# Mutating a minibinder against the UPF0102 protein DCW94_01050

The starting design was a helical, 66-residue minibinder that laid its first and third helices against DCW94_01050, a UPF0102 protein from unclassified Porticoccaceae. All structures here were predicted, and every verdict on binding was computed from them rather than measured.

Target: MNKDLKNHSARKATQAEGKPLLSGAAAEQMACDYLREQGLTLLGQNFRTRRGEIDLIMQDNGDLVFVEVKFRQSNAFGSAEESITRQKCERLTAAALGYMQHQHYGEDQVARFDAVAISPEPNNSSGFKLNWIKNILA

Starting design: MFRDLMEIMQMALRFKRIAEELGLDEEEREEFRKEFEEEAAKKFSDVYSKEEIKELLDEFFDVLED

The predicted pose of the binder on its target:
């Protein structure tokens, strides 16, 4: 009996114990692909400043869209995990300002923050579902 | 509601544009910055304390000067 095949099969059964795992990079790529399918254009990824990091930066019909990507390992928890603290919003906005300065955007550029929440979905062929939440700072 | 945060960010960008258009030196920029901070504190006083707006604008202006 081939040891690798047996270990591979046991490993897959163990991974089915409840929830697939998704790395941060894989979640970001999944969100990026989804948003592209919705018509958005990727402008940048993982833009980092001293103040914070923006996961995805997209363009939506002339609008600048800063995207926070979240992976939730459980569907059971309420809105508390989805809360965005004031401090986090301030850090995200400071990072967005840094991007806009770096790319020479002016004060008239329309911009917003969106989130893409990814969670396990066993009935989906990918094993995940995405929830695109527009304008999370409004 | 955090819509005011985006508006404050846009105000900071406007400050930078005006300061550049007027060719303000370092002392003139600092005086203009203080006036701008006072205006923002009045405008958003129902959402932010004076101390909070100053800390936020200091952060935004530091970003713009980097």
């Amino acid at each position: 009996m081939n040891k690798d095949l047996k270990n591979h099969s046991a490993r897959k059964a163990t991974q089915a114990e409840g929830k697939p795992l998704l790395s941060g990079a894989a979640a970001e790529q999944m969100a990026c692909d989804y948003l592209r399918e919705q018509g958005l254009t990727l402008l940048g990824q993982n833009f980092r400043t001293r103040r914070g990091e923006i996961d995805l930066i997209m363009q939506d019909n002339g609008d600048l869209v800063f995207v926070e990507v979240k992976f939730r390992q459980s569907n059971a928890f309420g809105s508390a995990e989805e809360s965005i603290t004031r401090q986090k919003c301030e850090r995200l906005t400071a990072a967005a300002l840094g991007y806009m300065q770096h790319q020479h955007y002016g004060e008239d550029q329309v911009a917003r923050f969106d989130a893409v929440a990814i969670s396990p979905e066993p009935n989906n062929s990918s094993g995940f579902k995405l929830n695109w939440i527009k304008n999370i700072l409004a | 509601m955090f819509r005011d945060l985006m508006e404050i960010m846009q105000m900071a960008l406007r400050f930078k544009r005006i300061a550049e258009e007027l060719g303000l030196d370092e002392e003139e920029r600092e005086e203009f910055r203080k006036e701008f901070e006072e205006e923002a504190a009045k405008k958003f006083s129902d959402v932010y304390s004076k101390e909070e707006i100053k800390e936020l604008l200091d952060e935004f202006f530091d970003v713009l000067e980097d």

Binder Leu5, Met9, Leu13, Phe60, Val63 and Leu64 covered a target helix around Thr93 and Leu97, while Met6 reached the neighboring strand. Salt bridges to target Arg50, Arg51, Arg86 and Glu107 lined the rim. Throughout, Arg50, Arg51 and residues numbered above 66 belong to the target, and all others to the binder.

## 1. Phe2Gly/Asp66Glu

Phe2 lay against target Arg86, Cys89 and Leu137, and Asp66 paired with Arg50. The candidate ranked higher than the start and became the template for further mutations. Gly2 kept a backbone hydrogen bond to Leu137, Met1 settled against Arg86, and Glu66 bridged both Arg50 and Arg51, plausibly through its longer reach. Either mutation could have supplied the gain.

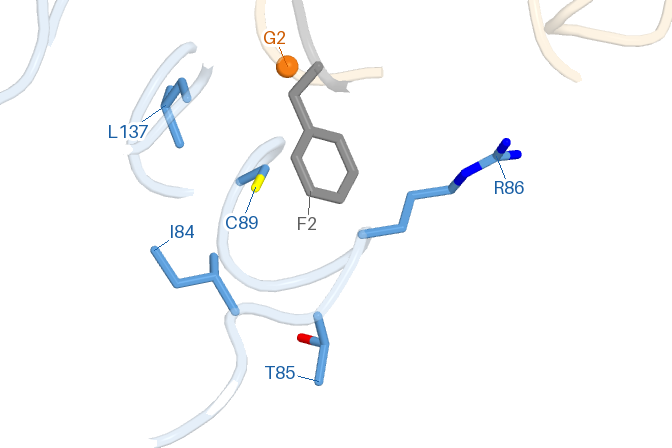
Phe2Gly near target Arg86, Cys89 and Leu137, with the old side chain gray, the new residue orange and target residues blue. In every panel, a dashed line is a polar contact in that particular model; some don't hold up in repeat predictions, and the text doesn't count them.

## 2. Leu5Ile/Leu13Met

Leu5 touched target Cys89, Glu90 and Thr93, while Leu13 met Leu97 and Glu107. The calculation favored this pair, and it was carried forward. Ile5 kept the same partners, and Met13 added Met100 and Gly106, although Met9 and Leu64 each lost some packing. Flexible methionine may have filled this edge better.

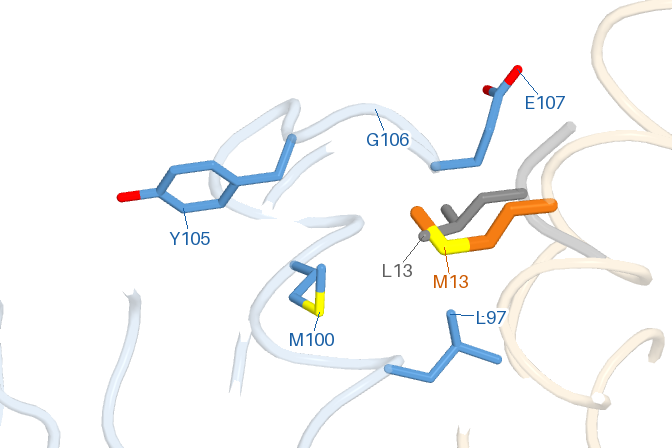
Leu13Met beside target Leu97, Met100, Gly106 and Glu107.

## 3. Glu59Lys/Leu64Val

Glu59 formed a salt bridge with target Arg51; Leu64 touched Leu97 and hydrogen-bonded to Gln101 through its backbone. These mutations were predicted to weaken binding and were dropped. Lys59 only grazed Arg51 and Glu90, and Val64 contacted Leu97 and Gln101 without the hydrogen bond. That loss, or positive charge near Arg51, may have been responsible.

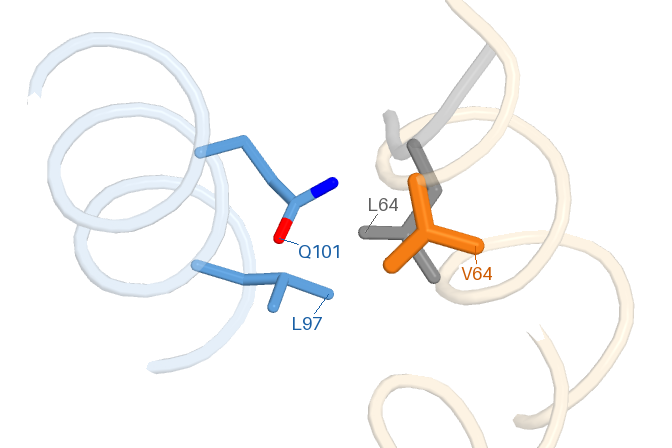
Leu64Val next to target Leu97 and Gln101.

## 4. Met6Phe/Phe60Gln

Met6 rested on target Ala111 and Phe113, and Phe60 covered Thr93, Ala94 and Leu97. The candidate ranked far lower and could not be placed reliably on the target. A rigid ring may have crowded the strand, or polar glutamine may have left the hydrophobic patch poorly covered.

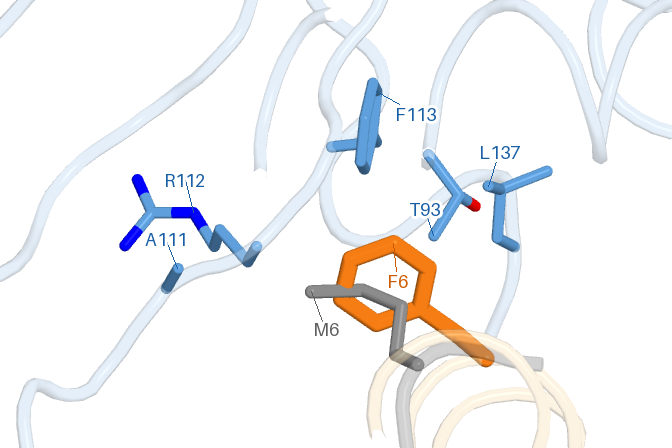
Met6Phe with target Ala111, Phe113 and Leu137.

## 5. Glu52Lys/Glu59Pro

The two glutamates paired with target Arg86 and Arg51, respectively. Their replacement was strongly disfavored by the calculation, and no dependable binding mode emerged. Lysine would face a like charge, and proline would probably disrupt the binder's third helix.

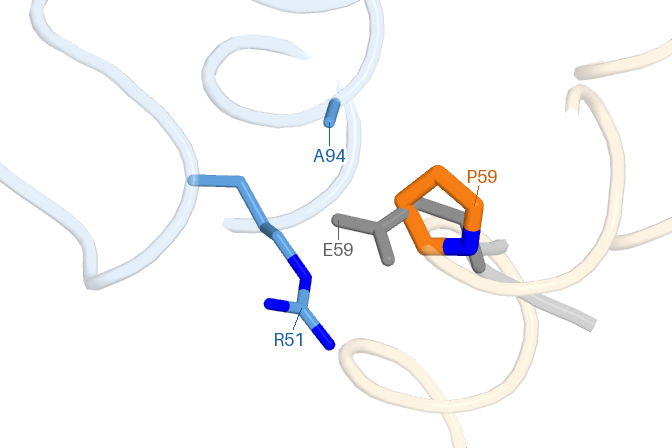
Glu59Pro near target Arg51 and Ala94.

## 6. Ile5Leu/Phe60Ile

Ile5 contacted target Cys89, Glu90 and Thr93, and Phe60 spanned Thr93, Ala94 and Leu97. This candidate underperformed badly in silico. Leu5 retained its partners, but Ile60 merely brushed Leu97, and new polar contacts from Gln10 and Arg14 did not compensate. Since earlier designs had accommodated Leu5, losing the ring seemed the likelier cause.

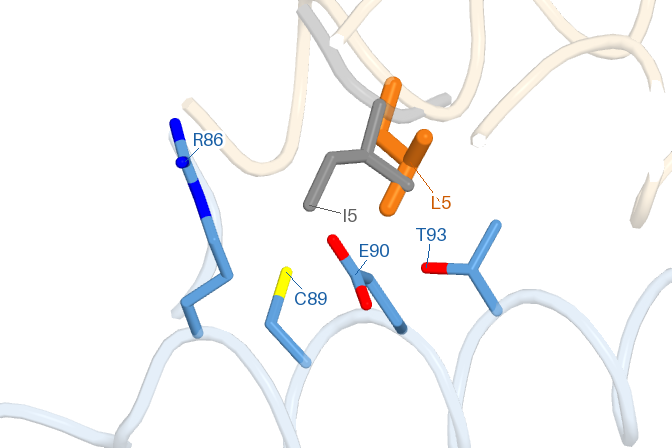
Ile5Leu against target Cys89, Glu90 and Thr93.

## 7. Tyr48Phe/Phe60Tyr

Tyr48, in a binder loop, leaned on target Arg86, while Phe60 sat over Thr93, Ala94 and Leu97. The ranking hardly moved, so the template stayed. Both rings kept their partners and Tyr60 hydrogen-bonded to Thr93, though Ile5 lost Cys89 and Glu90. Either aromatic residue apparently served at these positions.

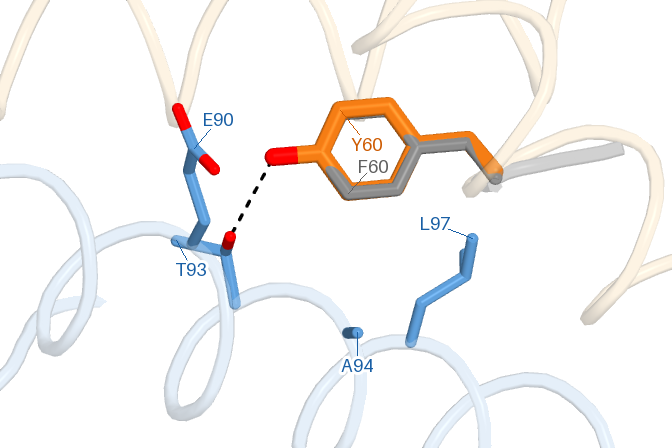
Phe60Tyr over target Thr93, Ala94 and Leu97.

## 8. Leu56Phe/Val63Thr

On the third helix, Leu56 touched target Glu90, and Val63 touched Arg51 and Leu97. The result was a far poorer predicted binder whose placement was uncertain. Phenylalanine may have been too bulky, or threonine's hydroxyl unwelcome beside Leu97.

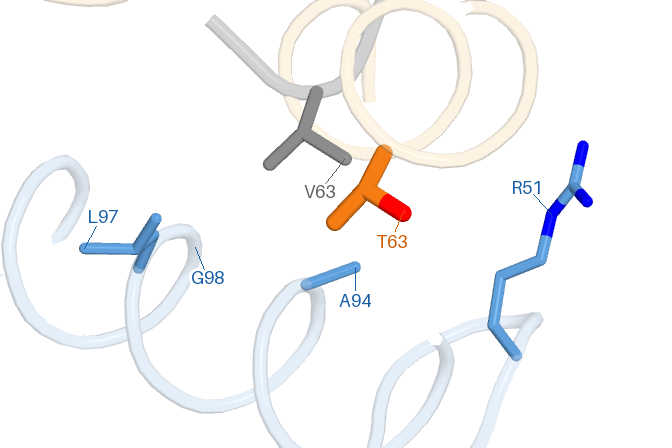
Val63Thr among target Arg51, Ala94, Leu97 and Gly98.

## 9. Leu22Lys/Leu56Ile

Leu22, on the first helix, had no consistent target contact, whereas Leu56 met Glu90. The candidate outperformed the template in silico and replaced it. Lys22 stayed off the interface and Ile56 still met Glu90, so their own contacts did not explain the gain. A subtle repositioning may have helped: Met6 regained Leu137, Lys16 hydrogen-bonded to Gln101, and Glu52 nestled against Arg86.

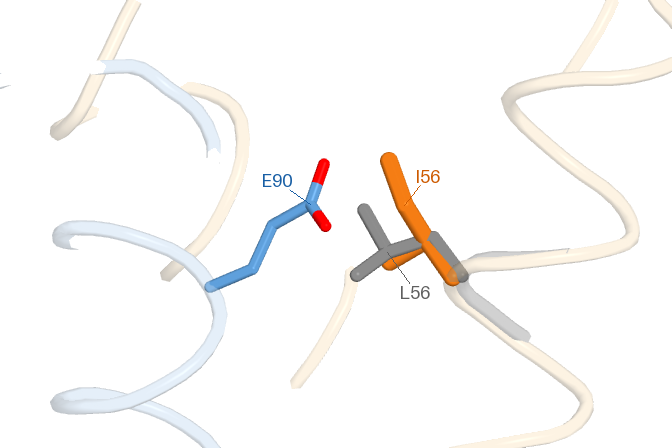
Leu56Ile beside target Glu90.

## 10. Arg3Trp/Ile5Lys

Arg3 shared a backbone hydrogen bond with target Leu137, and Ile5 lay against Cys89, Glu90 and Thr93. This pair was predicted to weaken binding greatly. Trp3 only skimmed Leu137, Lys5 lost Glu90, and Met1, Met9 and Glu52 also lost packing. A charge at the hydrophobic interface, or tryptophan's bulk, may have unseated the first helix.

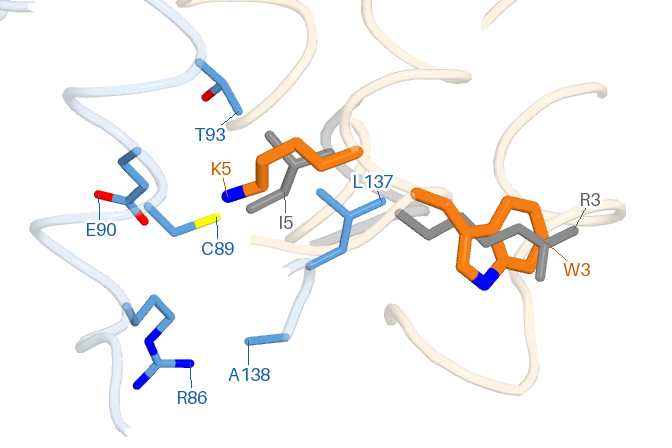
Arg3Trp/Ile5Lys with target Cys89, Glu90, Thr93 and Leu137.

## 11. Lys16Leu/Glu52Tyr

Lys16 hydrogen-bonded to target Gln101, and Glu52 formed a salt bridge with Arg86. The candidate ranked lower. Leu16 scarcely reached Gln101, while Tyr52 contacted Arg86 and hydrogen-bonded to Glu90. That was apparently a poor trade for the original polar pairings.

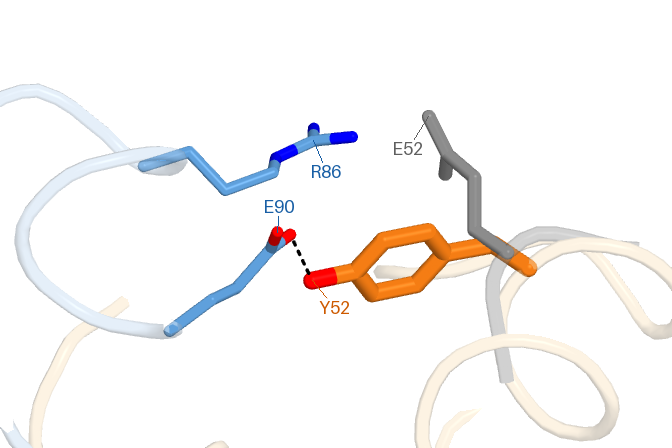
Glu52Tyr near target Arg86 and Glu90.

## 12. Met1Gln/Met9Ile

Met1 rested on target Arg86, and Met9 now stretched across Thr93, Leu97 and Met100. The calculation heavily disfavored the change. Gln1 left Arg86, Ile9 fell short of Met100, and Met6 lost Leu137. Methionine's long nonpolar chain probably mattered at one or both sites.

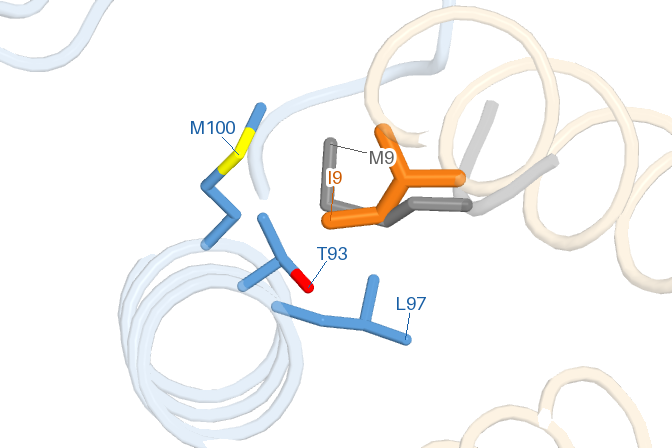
Met9Ile facing target Thr93, Leu97 and Met100.

## 13. Met9Asn/Lys16Glu

Met9 covered target Thr93, Leu97 and Met100, with Lys16 bonded to Gln101 farther along. This candidate ranked far below the template, and its docking was unresolved. Short, polar asparagine seemed ill suited to the hydrophobic center, though the charge reversal could also have contributed.

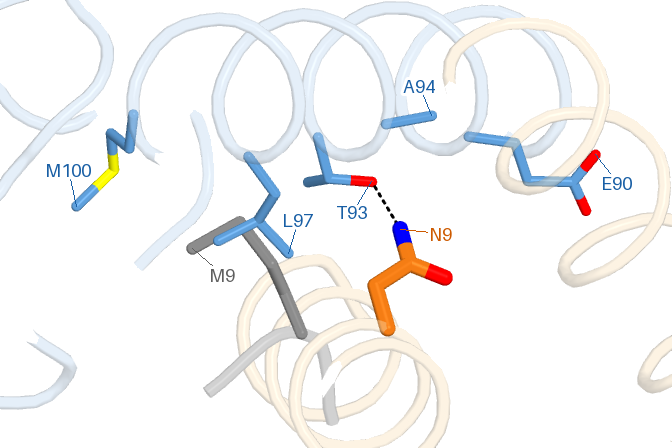
Met9Asn with target Thr93, Ala94, Leu97 and Met100.

## 14. Glu55Gln/Glu59Gln

Glu55 made only glancing contact with target Arg86, while Glu59 paired with Arg51. Predicted binding was essentially unchanged, and the template was retained. Gln55 had no lasting contact, and Gln59 hydrogen-bonded to Glu90 instead. The Glu59 salt bridge thus appeared replaceable.

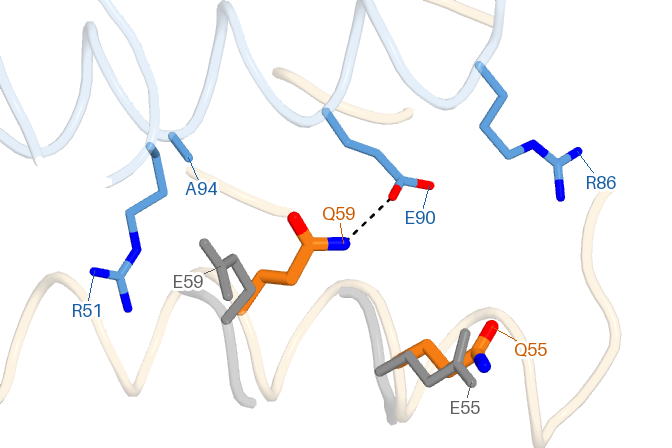
Glu55Gln/Glu59Gln near target Arg51, Arg86 and Glu90.

## 15. Arg3Met/Met6Ile

Arg3 bonded to the backbone of target Leu137, and Met6 touched Ala111, Phe113 and Leu137. The candidate ranked about level with the template and was not adopted. Met3 lay against Ala138, Ile6 kept only Phe113, and the Val47 backbone gained a hydrogen bond to Arg86. Gains and losses may have cancelled.

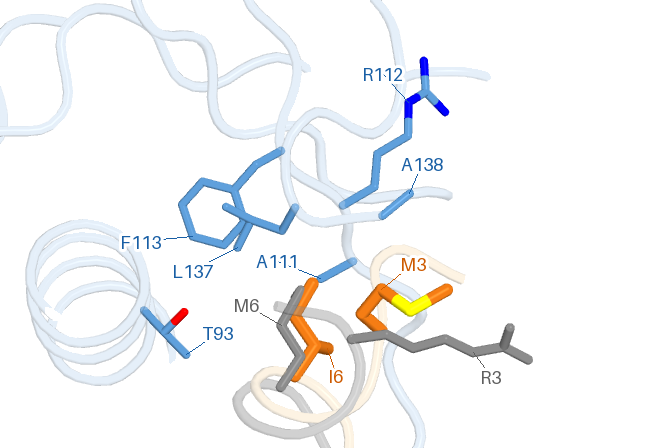
Arg3Met/Met6Ile beside target Ala111, Phe113, Leu137 and Ala138.

## 16. Met13Tyr/Glu52Asp

Met13 contacted target Leu97, Met100, Gly106 and Glu107, and Glu52 paired with Arg86. The mutations gave a much poorer predicted binder. Tyr13 exchanged Met100 for Tyr105, hydrogen-bonding to its backbone, and Asp52 kept the salt bridge. These contacts did not readily explain so large a drop.

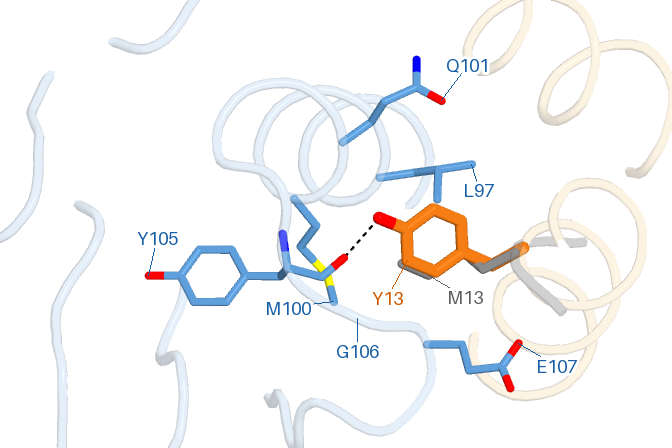
Met13Tyr among target Leu97, Met100, Tyr105 and Glu107.

## 17. Ile56Glu/Asp62Pro

Ile56 sat against target Glu90, and Asp62 was just within reach of Arg51. In silico, the pair underperformed severely, leaving no trustworthy model of the complex. Repulsion from Glu90 and a proline-distorted helix were both plausible causes.

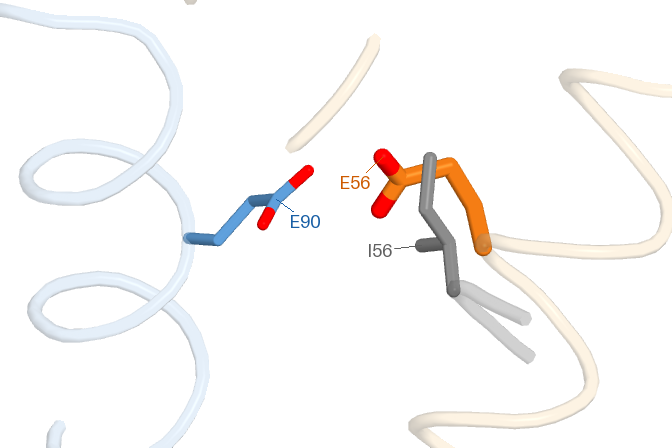
Ile56Glu next to target Glu90.

## 18. Glu59Asp/Val63Trp

Glu59 and Val63 both touched target Arg51, and Val63 also met Leu97. Binding was predicted to weaken sharply, with no convincing orientation found. Tryptophan probably overfilled the space valine occupied, although aspartate's shorter reach and lower helix propensity may have added to the cost.

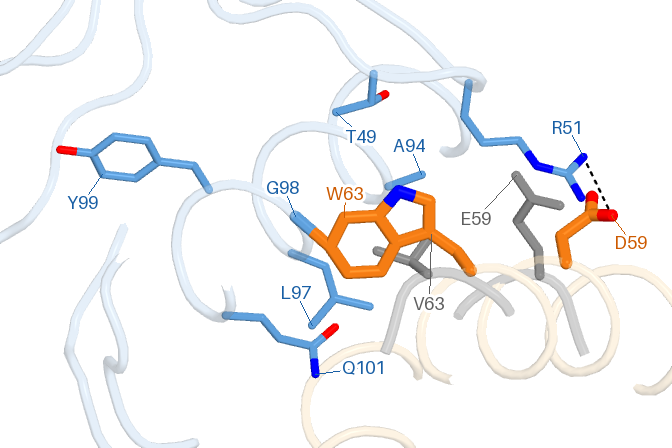
Glu59Asp/Val63Trp with target Arg51, Ala94, Leu97 and Gly98.

## 19. Glu52Asp/Val63Lys

Glu52 bridged to target Arg86, and Val63 lay against Arg51 and Leu97. The candidate ranked far lower and could not be docked with confidence. Lysine would bring positive charge beside Arg51, but Glu52Asp had also appeared in candidate 16 and could share the blame.

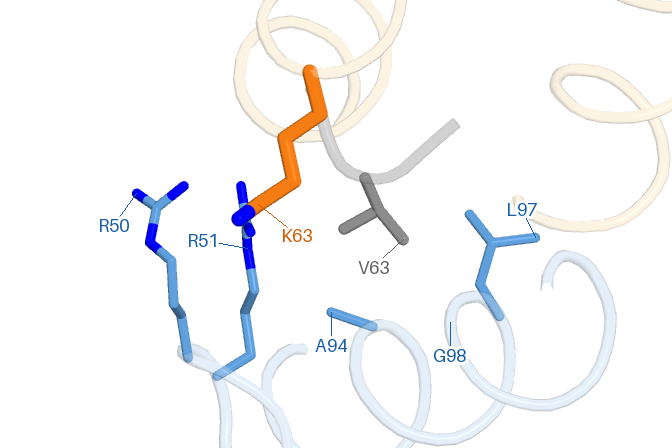
Val63Lys, laid onto the template's pose, near target Arg50, Arg51 and Leu97.

## What the target wants from a binder

Candidate 9 was the best design overall. Carrying Phe2Gly/Leu5Ile/Leu13Met/Leu22Lys/Leu56Ile/Asp66Glu, it ranked far higher than the start and had a confidently predicted interface.

Final design: MGRDIMEIMQMAMRFKRIAEEKGLDEEEREEFRKEFEEEAAKKFSDVYSKEEIKEILDEFFDVLEE

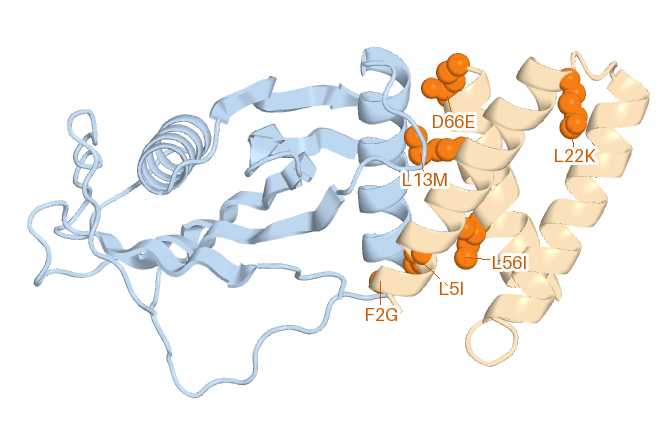
The final complex, with the target pale blue, the binder pale orange and side chains that differ from the start as orange spheres.

Because mutations came in pairs, single-position preferences remained inferences. The predictions favored a hydrophobic core over target Thr93, Ala94, Leu97 and Met100, built from methionines at binder positions 9 and 13, an aromatic ring at 60, compact valine at 63 and leucine at 64. Isoleucine suited positions 5 and 56, and either methionine or isoleucine served at 6 against target Phe113. Position 2 needed no side chain to bond with the Leu137 backbone.

At the rim, they favored binder Glu52 opposite Arg86, Glu66 opposite Arg50 and Arg51, and Lys16 at Gln101, while position 59 tolerated glutamine. Binder Arg17 paired with Glu107 but was never varied. The calculation disfavored candidates with polar or charged replacements at 5, 9, 56 or 63, a nonaromatic residue at 60, bulky rings at 6, 13, 56 or 63, or proline in the third helix.